# Side-chain choices in a minibinder against bleomycin resistance protein

The starting design was a 92-residue helical minibinder modelled against a bacterial bleomycin resistance protein. All structures and outcomes described here were computed, and none was tested by experiment.

Target sequence: MRPFLPAKDFDHSKRFYEALGFEKTLDGEVAIFNAGSGGFILQRYFHEEWAANCMMQLMVDDLAAWWEHIESLELSERFGVPPPRAPAMQPWGLLIAYVVDPAGVLWHVAQRRDGAKHDR

Starting design: HLSPAEQKARNAAAIASFKEQLENHLKNYKYIFEELSGDKDILRRGDELSAKVLADFEAFVKKNRNDPDLKAKLLAFINGYMSDFSKILDEI

Here is the predicted structure of the unmutated complex.
């Protein structure tokens, strides 16, 4: 499912997701962004009450590499968003870093506890 | 702590702002289907689903306008039609 994400300033939000490294596959009245198995539709509409119920999760294979990338972007200084929070183990077995976008959308960038590179 | 009149006004405001969001979503789905596909069957199915969603929303409002859980039910309504539209989008 590709949810709609709100934007207060559509171009500003586009630049935020471009900096994070999402692939933009449509750019017009709305934008479609993809990263790995995740995707969303960025829209020009914003309503504070409905935006406050937006939470996204991006599952990644290497959260340490993602966190180094996120830190290097200096998102708080560049986009005026809350500072990202470093990965921490959660009781339900995910390592999670937190990123908040310009519209207040909360992202969980998450890796499974046993997601070390020991596959197959 | 809201009077009955304040609660009714809050529910009406929530319905109005949700309808605005719904109409914006339907417009954006039509735009996406036109831009990514242009297939007549896809466009027809998108328009039919949009008409169904609008009719379902009118029935939903009639049944739920005084419900104390209105906001949670509105969120479930939006998730429902987003799932339906996503099935069409996945065909593109």
């Amino acid at each position: 499912m590709r949810p709609f994400l709100p934007a207060k300033d559509f171009d500003h939000s586009k630049r935020f997701y471009e900096a994070l490294g999402f692939e933009k596959t449509l750019d017009g009245e709305v934008a479609i962004f993809n990263a790995g198995s995740g995707g969303f539709i960025l829209q020009r509409y914003f309503h504070e009450e409905w935006a406050a119920n937006c939470m996204m999760q991006l599952m990644v294979d290497d959260l340490a590499a993602w966190w180094e990338h996120i830190e290097s972007l200096e998102l708080s200084e560049r986009f005026g968003v809350p500072p990202p929070r470093a990965p921490a183990m959660q009781p339900w077995g995910l390592l999670i870093a937190y990123v908040v976008d310009p519209a207040g959308v909360l992202w969980h960038v998450a890796q499974r506890r046993d997601g070390a590179k020991h596959d197959r | 702590h809201l009077s009955p009149a304040e609660q009714k006004a809050r529910n009406a405001a929530a319905i109005a702002s949700f309808k605005e969001q719904l109409e914006n979503h339907l417009k954006n789905y039509k735009y996406i289907f036109e831009e990514l596909s242009g297939d007549k069957d896809i466009l027809r199915r998108g328009d039919e689903l949009s008409a169904k969603v609008l009719a379902d929303f009118e029935a939903f409002v009639k049944k739920n306008r005084n419900d104390p859980d209105l906001k949670a039910k509105l969120l479930a309504f939006i998730n429902g039609y987003m799932s339906d539209f996503s099935k069409i989008l996945d065909e593109i």

The binder lay against the target with its first and third helices. Helix 1 ran from target W50, past the loop residues Y45 and F4, to a nonpolar patch formed by target L26, V30 and I41. Helix 3 met target E49 and W50 at one end and the target's N-terminal residues M1, R2 and P3 at the other.

Each design below was made from the highest-ranked binder up to that point, called the parent, and compared with it. Mutations always refer to the binder.

## 1. H25F/D90E

H25F/D90E ranked far lower than the starting design. In helix 1, the new phenylalanine rested on target F4 as the histidine had, but without its ability to form hydrogen bonds. In helix 3, binder D90 had grazed target R2, whereas the longer glutamate found no lasting partner. Binder L36 also lost contact with target L26. Either mutation could have caused the drop.

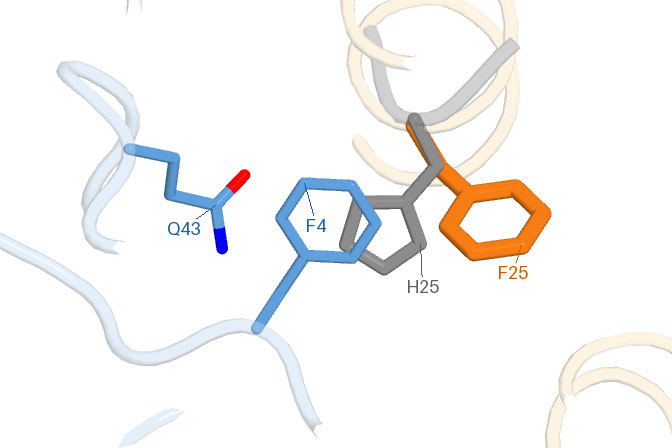
H25F beside target F4 and Q43, with the old side chain in gray, the new one in orange and target residues in blue. The close-ups each come from a single predicted structure, whose polar contacts are dashed; the text goes by what most predictions agree on, which may be fewer bonds.

## 2. E35F/M82H

E35F/M82H was predicted to impair binding severely. Binder F35 settled against target L26, which the glutamate had only brushed. In helix 3, H82 touched target F4 but gave up the methionine's contacts with target M1 and P3. That loss may have outweighed the new packing, although neither mutation was tried alone.

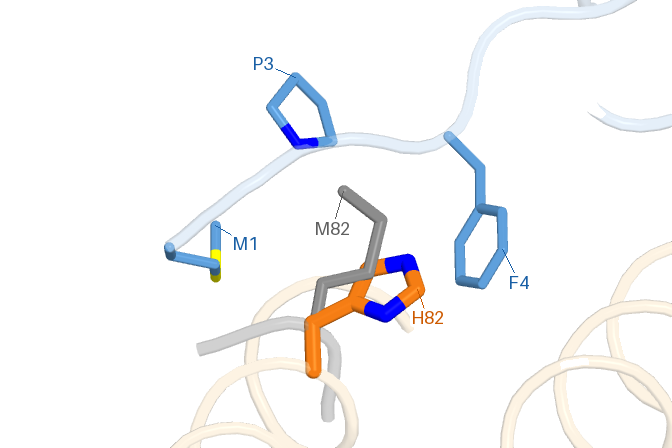
M82H with target M1, P3 and F4.

## 3. H25S

H25S ranked lower than the parent. Serine still touched target F4, but so short a side chain probably covered less of the ring. Both replacements tried here were consistent with a preference for histidine, which combines a flat ring with polar atoms.

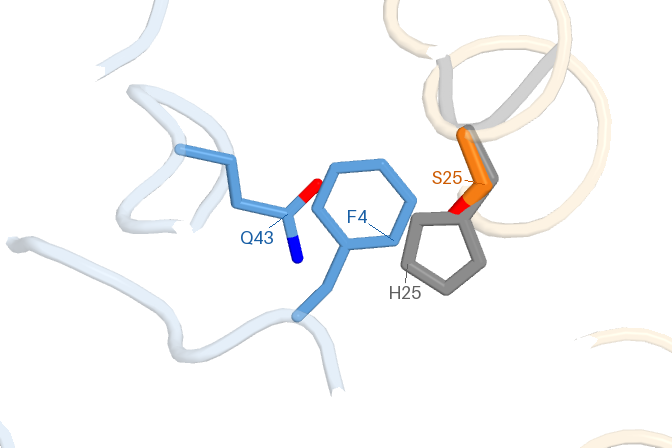
H25S with target F4 and Q43.

## 4. N24K/S86D

N24K/S86D ranked higher and became the parent. Binder K24 stayed against target Y45 but lost the asparagine's hydrogen bond to target Q43. In helix 3, D86 kept the serine's contact with target M1 and added both a salt bridge to target R2 and a hydrogen bond to its backbone. A carboxylate can pair with arginine and accept a bond from a backbone amide, making S86D the likelier contributor.

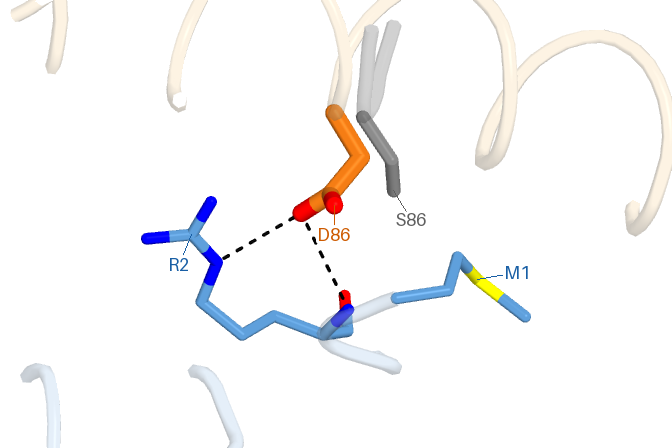
S86D with target M1 and R2.

## 5. K8Q

K8Q left the ranking essentially unchanged and was not kept. Neither lysine nor glutamine at this early position in helix 1 made lasting contact with the target, which probably explains why removing the charge mattered so little.

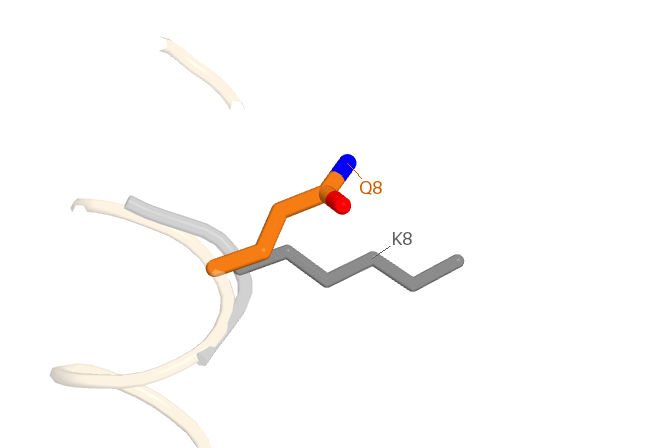
K8Q, with no target residue near enough to be drawn.

## 6. D86I

D86I was predicted to impair binding greatly. Isoleucine still lay against target M1, but its hydrocarbon side chain could form neither the salt bridge nor the backbone hydrogen bond with target R2. The parent's second salt bridge to that arginine, from binder D90, also disappeared. This single mutation suggested that the value of aspartate here lay in its polar interactions.

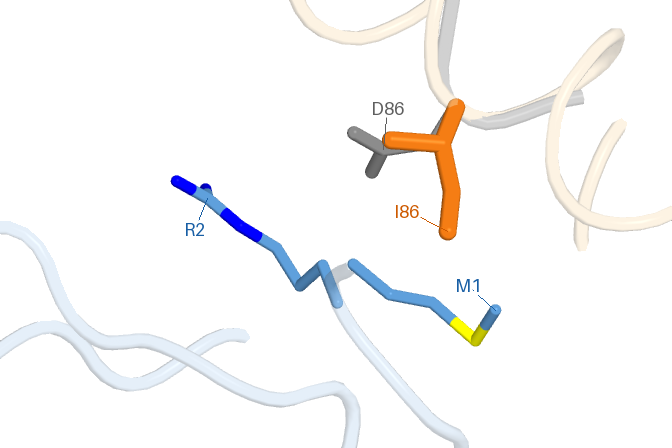
D86I with target M1 and R2.

## 7. E20F/Y31K

With E20F/Y31K, the design ranked far lower. In the parent, binder E20 had hydrogen-bonded to target Y45, while binder Y31 had covered target G28, E29 and V30 and bonded to the backbone of E29. The mutant could not be placed reliably on the target, so its contacts were unknown. Disturbing two attachment points on helix 1 at once was a plausible cause.

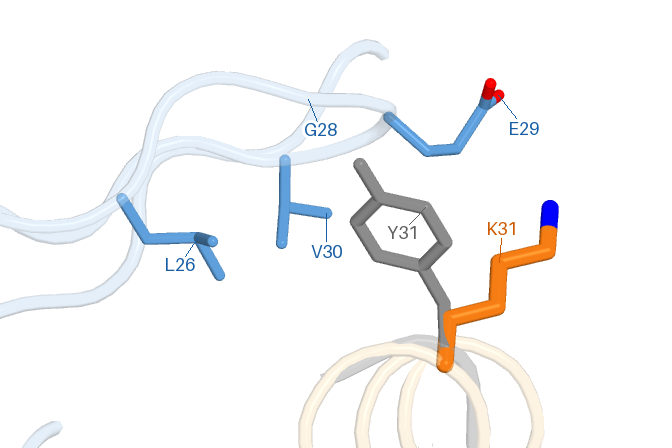
Y31K with target L26, G28, E29 and V30.

## 8. A14L/Q21M

A14L/Q21M was predicted to improve binding, and both mutations were carried forward. Binder A14 had scarcely reached target W50, whereas leucine packed against both E49 and W50. Binder M21 touched target Y45 and W50 as glutamine had, but offered these rings a less polar surface. Target E49 also gained a salt bridge from binder R10 and a backbone hydrogen bond from binder K71. Better nonpolar packing around the tryptophan may explain the pair's effect.

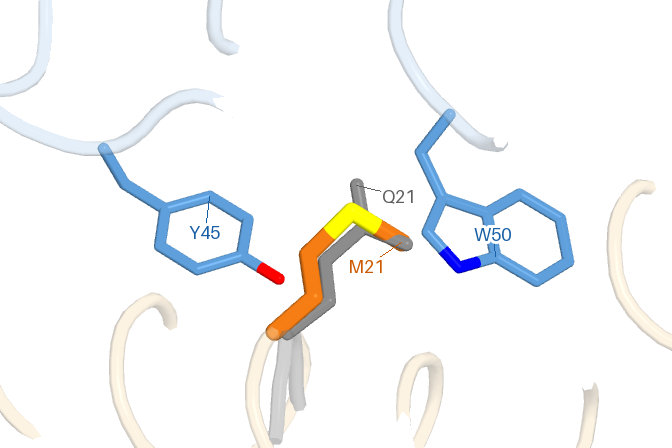
Q21M with target Y45 and W50.

## 9. L14F/I32W

L14F/I32W ranked far below its parent. Binder L14 had fitted against target E49 and W50, and binder I32 against target V30, I41 and the target's own I32. With two larger aromatic residues in their place, no dependable binding arrangement emerged. Crowding at either site was possible, but there were no contacts to confirm it.

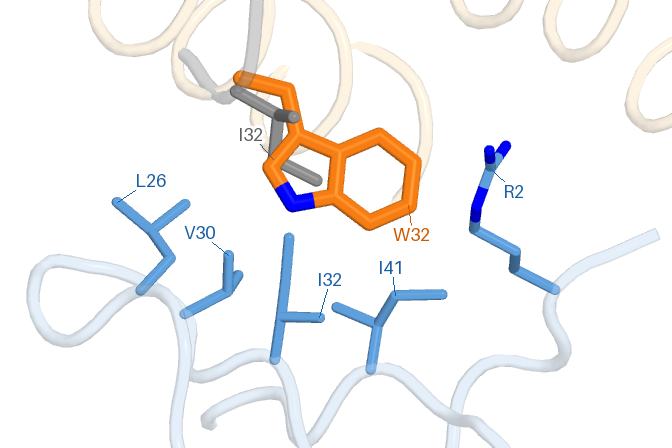
Binder mutation I32W with target R2, L26, V30, I32 and I41.

## 10. N28R/M82F

Predicted binding was badly impaired by N28R/M82F. The mutations replaced binder N28, which had sat against target F4 and V30, and binder M82, which had covered target M1 and P3. The mutant's position on the target was too uncertain to interpret. A long, charged arginine may have fitted poorly in the asparagine's space, but the effect of phenylalanine could not be separated from it.

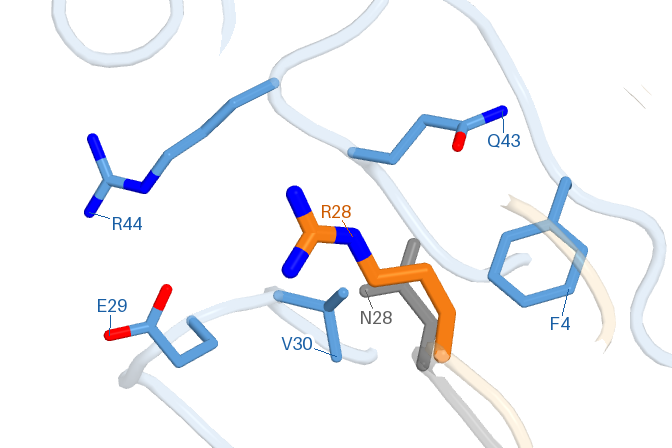
N28R with target F4, E29, V30, Q43 and R44.

## 11. M21A

M21A ranked far lower. Methionine had spanned target Y45 and W50, whereas alanine reached only Y45. The hydrogen bond from binder E20 to target Y45 was lost too, as was the distant contact between binder L36 and target L26. A side chain long enough to touch both rings appeared to help seat the whole helix.

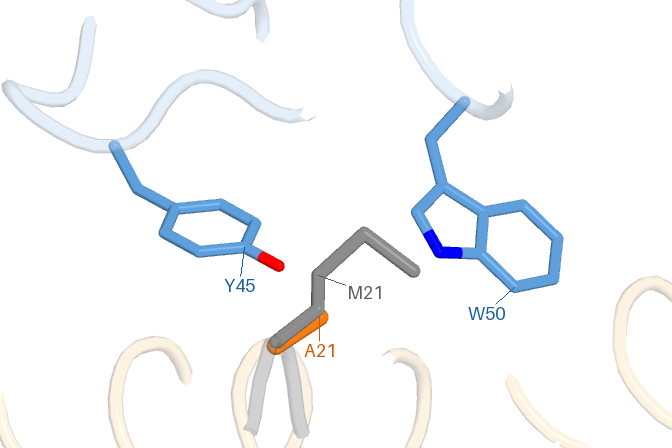
M21A with target Y45 and W50.

## 12. L89G

L89G was predicted to impair binding. Leucine had leaned on target R2, and glycine had no side chain to replace that contact. Binder D86 and D90 both lost their salt bridges to the arginine. Leucine may have held it in position for the acids, and the flexibility of glycine may also have loosened helix 3.

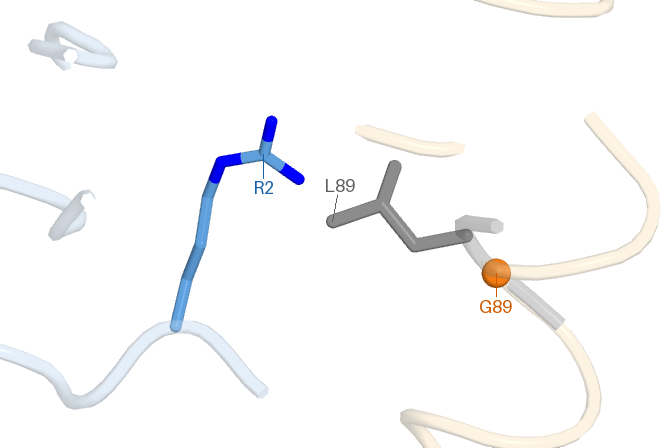
L89G with target R2.

## 13. F18H/I32T

The F18H/I32T design ranked much lower than the parent. Binder H18 lost the phenylalanine's contact with target W50, and binder T32 only skimmed target L26, V30 and I32, no longer reaching I41. Binder L14 came away from target E49 and W50, binder S17 switched its hydrogen bond from target W50 to H47, and binder E35 gained contact with target L26. Placing smaller, polar residues at two nonpolar sites seemed to have shifted helix 1.

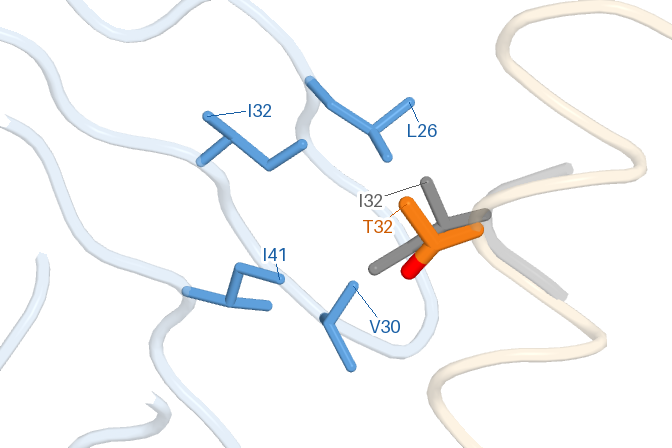
Binder mutation I32T with target L26, V30, I32 and I41.

## 14. L75H

L75H ranked about level with the parent, so leucine was retained. Both side chains lay against target W50. A histidine ring can pack against tryptophan, which may be why this helix 3 position tolerated the added polarity.

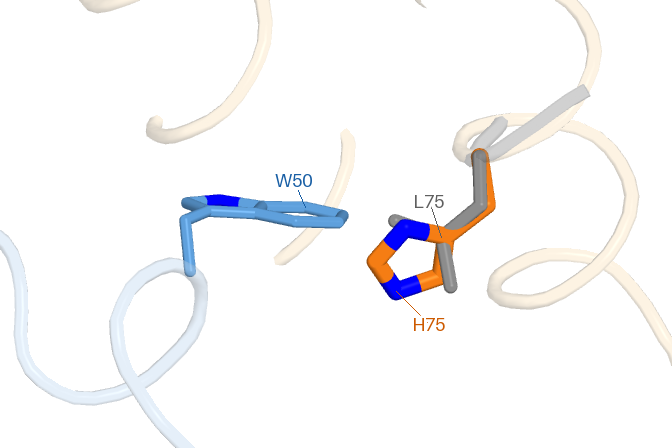
L75H with target W50.

## 15. Y29F/D90Q

Y29F/D90Q was predicted to impair binding. Binder F29 kept the tyrosine's contact with target F4, while the neutral Q90 lost the aspartate's salt bridge to target R2. Binder I32 also slipped off target I32. The missing charge was the more evident explanation, though a role for the tyrosine hydroxyl could not be excluded.

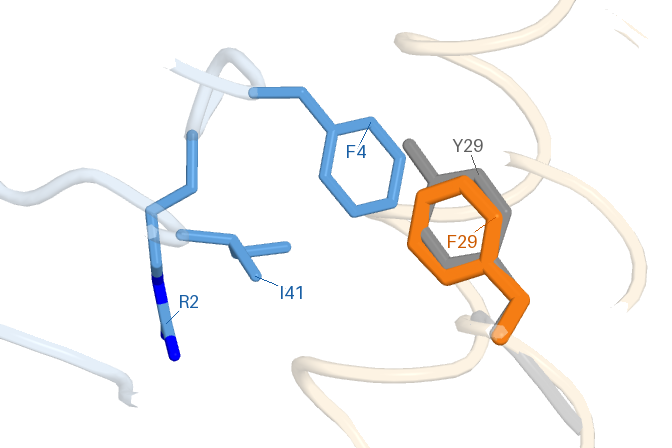
Y29F with target R2, F4 and I41.

## 16. L89P

L89P ranked far lower. Like glycine, proline failed to keep the leucine's contact with target R2, and binder D90 lost its salt bridge to that residue. Hydrogen bonds from binder E20 to target Y45 and from binder K71 to the backbone of target E49 also vanished. Proline lacks the amide hydrogen that a helix needs, so distortion of helix 3 could explain why it cost more than glycine.

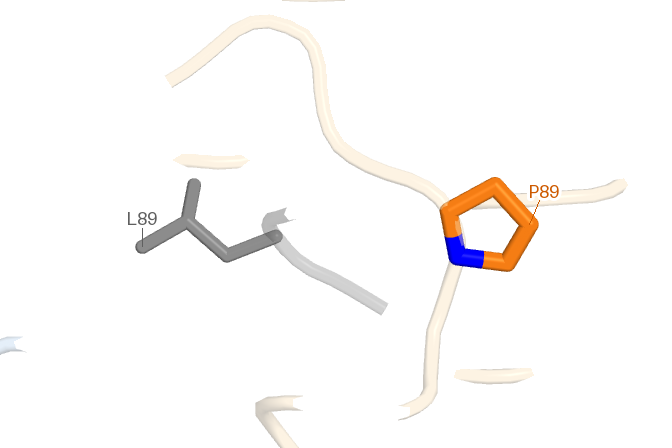
L89P, with the old binder superimposed on the new pose and no target residue near enough to be drawn.

## 17. E20W/M21Y

E20W/M21Y ranked below the parent. Binder W20 touched target Y45 and H47 but gave up the glutamate's hydrogen bond to Y45. Binder Y21 kept the methionine's contacts with target Y45 and W50, reached H47 and Q43, and hydrogen-bonded to Q43. Farther along, binder I32 lost touch with target I32. The contacts did not clearly explain the result, though two bulky neighbours may have disturbed the fit of the helix.

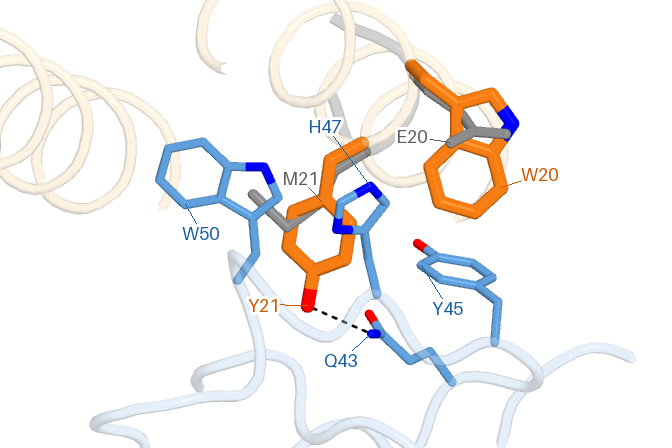
M21Y and E20W with target Q43, Y45, H47 and W50.

## 18. M82Y

M82Y was predicted to improve binding and was kept. Tyrosine preserved the methionine's contacts with target M1 and P3, extended to target F4 and formed a hydrogen bond with its backbone. A ring tipped with a hydroxyl seemed to suit this mix of nonpolar side chains and exposed backbone. Histidine and phenylalanine lack that hydroxyl, but each had been tried only alongside a second mutation, so neither gave a clean comparison.

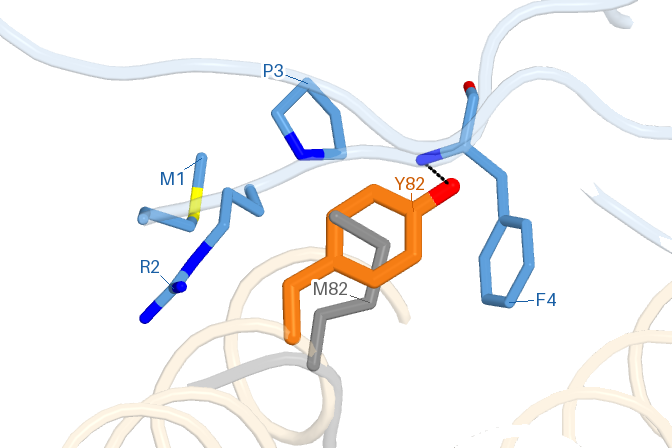
M82Y with target M1, R2, P3 and F4.

## The final design

Design 18 was the best of the series. It carried A14L/Q21M/N24K/M82Y/S86D, ranked far higher than the starting design and had a confidently predicted interface.

Final sequence: HLSPAEQKARNAALIASFKEMLEKHLKNYKYIFEELSGDKDILRRGDELSAKVLADFEAFVKKNRNDPDLKAKLLAFINGYYSDFDKILDEI

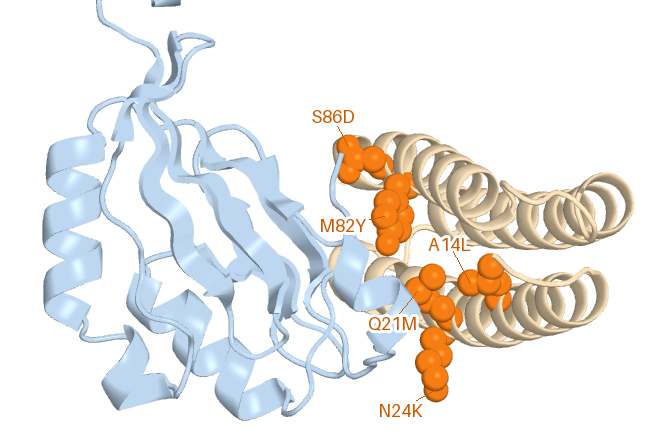
The whole final complex, with the target in pale blue, the binder in pale orange and side chains that differ from the start as orange spheres.

## What this target wants from a binder

Around target Y45 and W50, the predictions favored nonpolar packing from binder L14, F18, M21 and L74, bordered by hydrogen bonds from binder S17 and E20 and by salt bridges from binder R10 and K71 to target E49. Binder position 21 appeared to need enough length to reach both rings, while position 75 accepted leucine or histidine.

Farther along helix 1, the favored designs kept binder H25, N28 and Y29 around target F4, binder Y31 over the loop from target G28 to V30, and the aliphatic binder residues I32 and L36 on the neighbouring nonpolar patch.

At the target's N terminus, the predictions favored tyrosine at binder position 82, for both packing and a backbone hydrogen bond. Target R2 was best served by aspartates at binder positions 86 and 90, with leucine at 89.

The predictions argued against shortening binder residues 21 or 25, replacing the acid at 86 with a nonpolar residue, and putting glycine or proline at 89. Less certainly, because the mutations came in pairs, they also disfavored aromatic bulk at 14, 20 and 32, polar residues at 18 and 32, positive charges at 28 and 31, and loss of the aspartate at 90.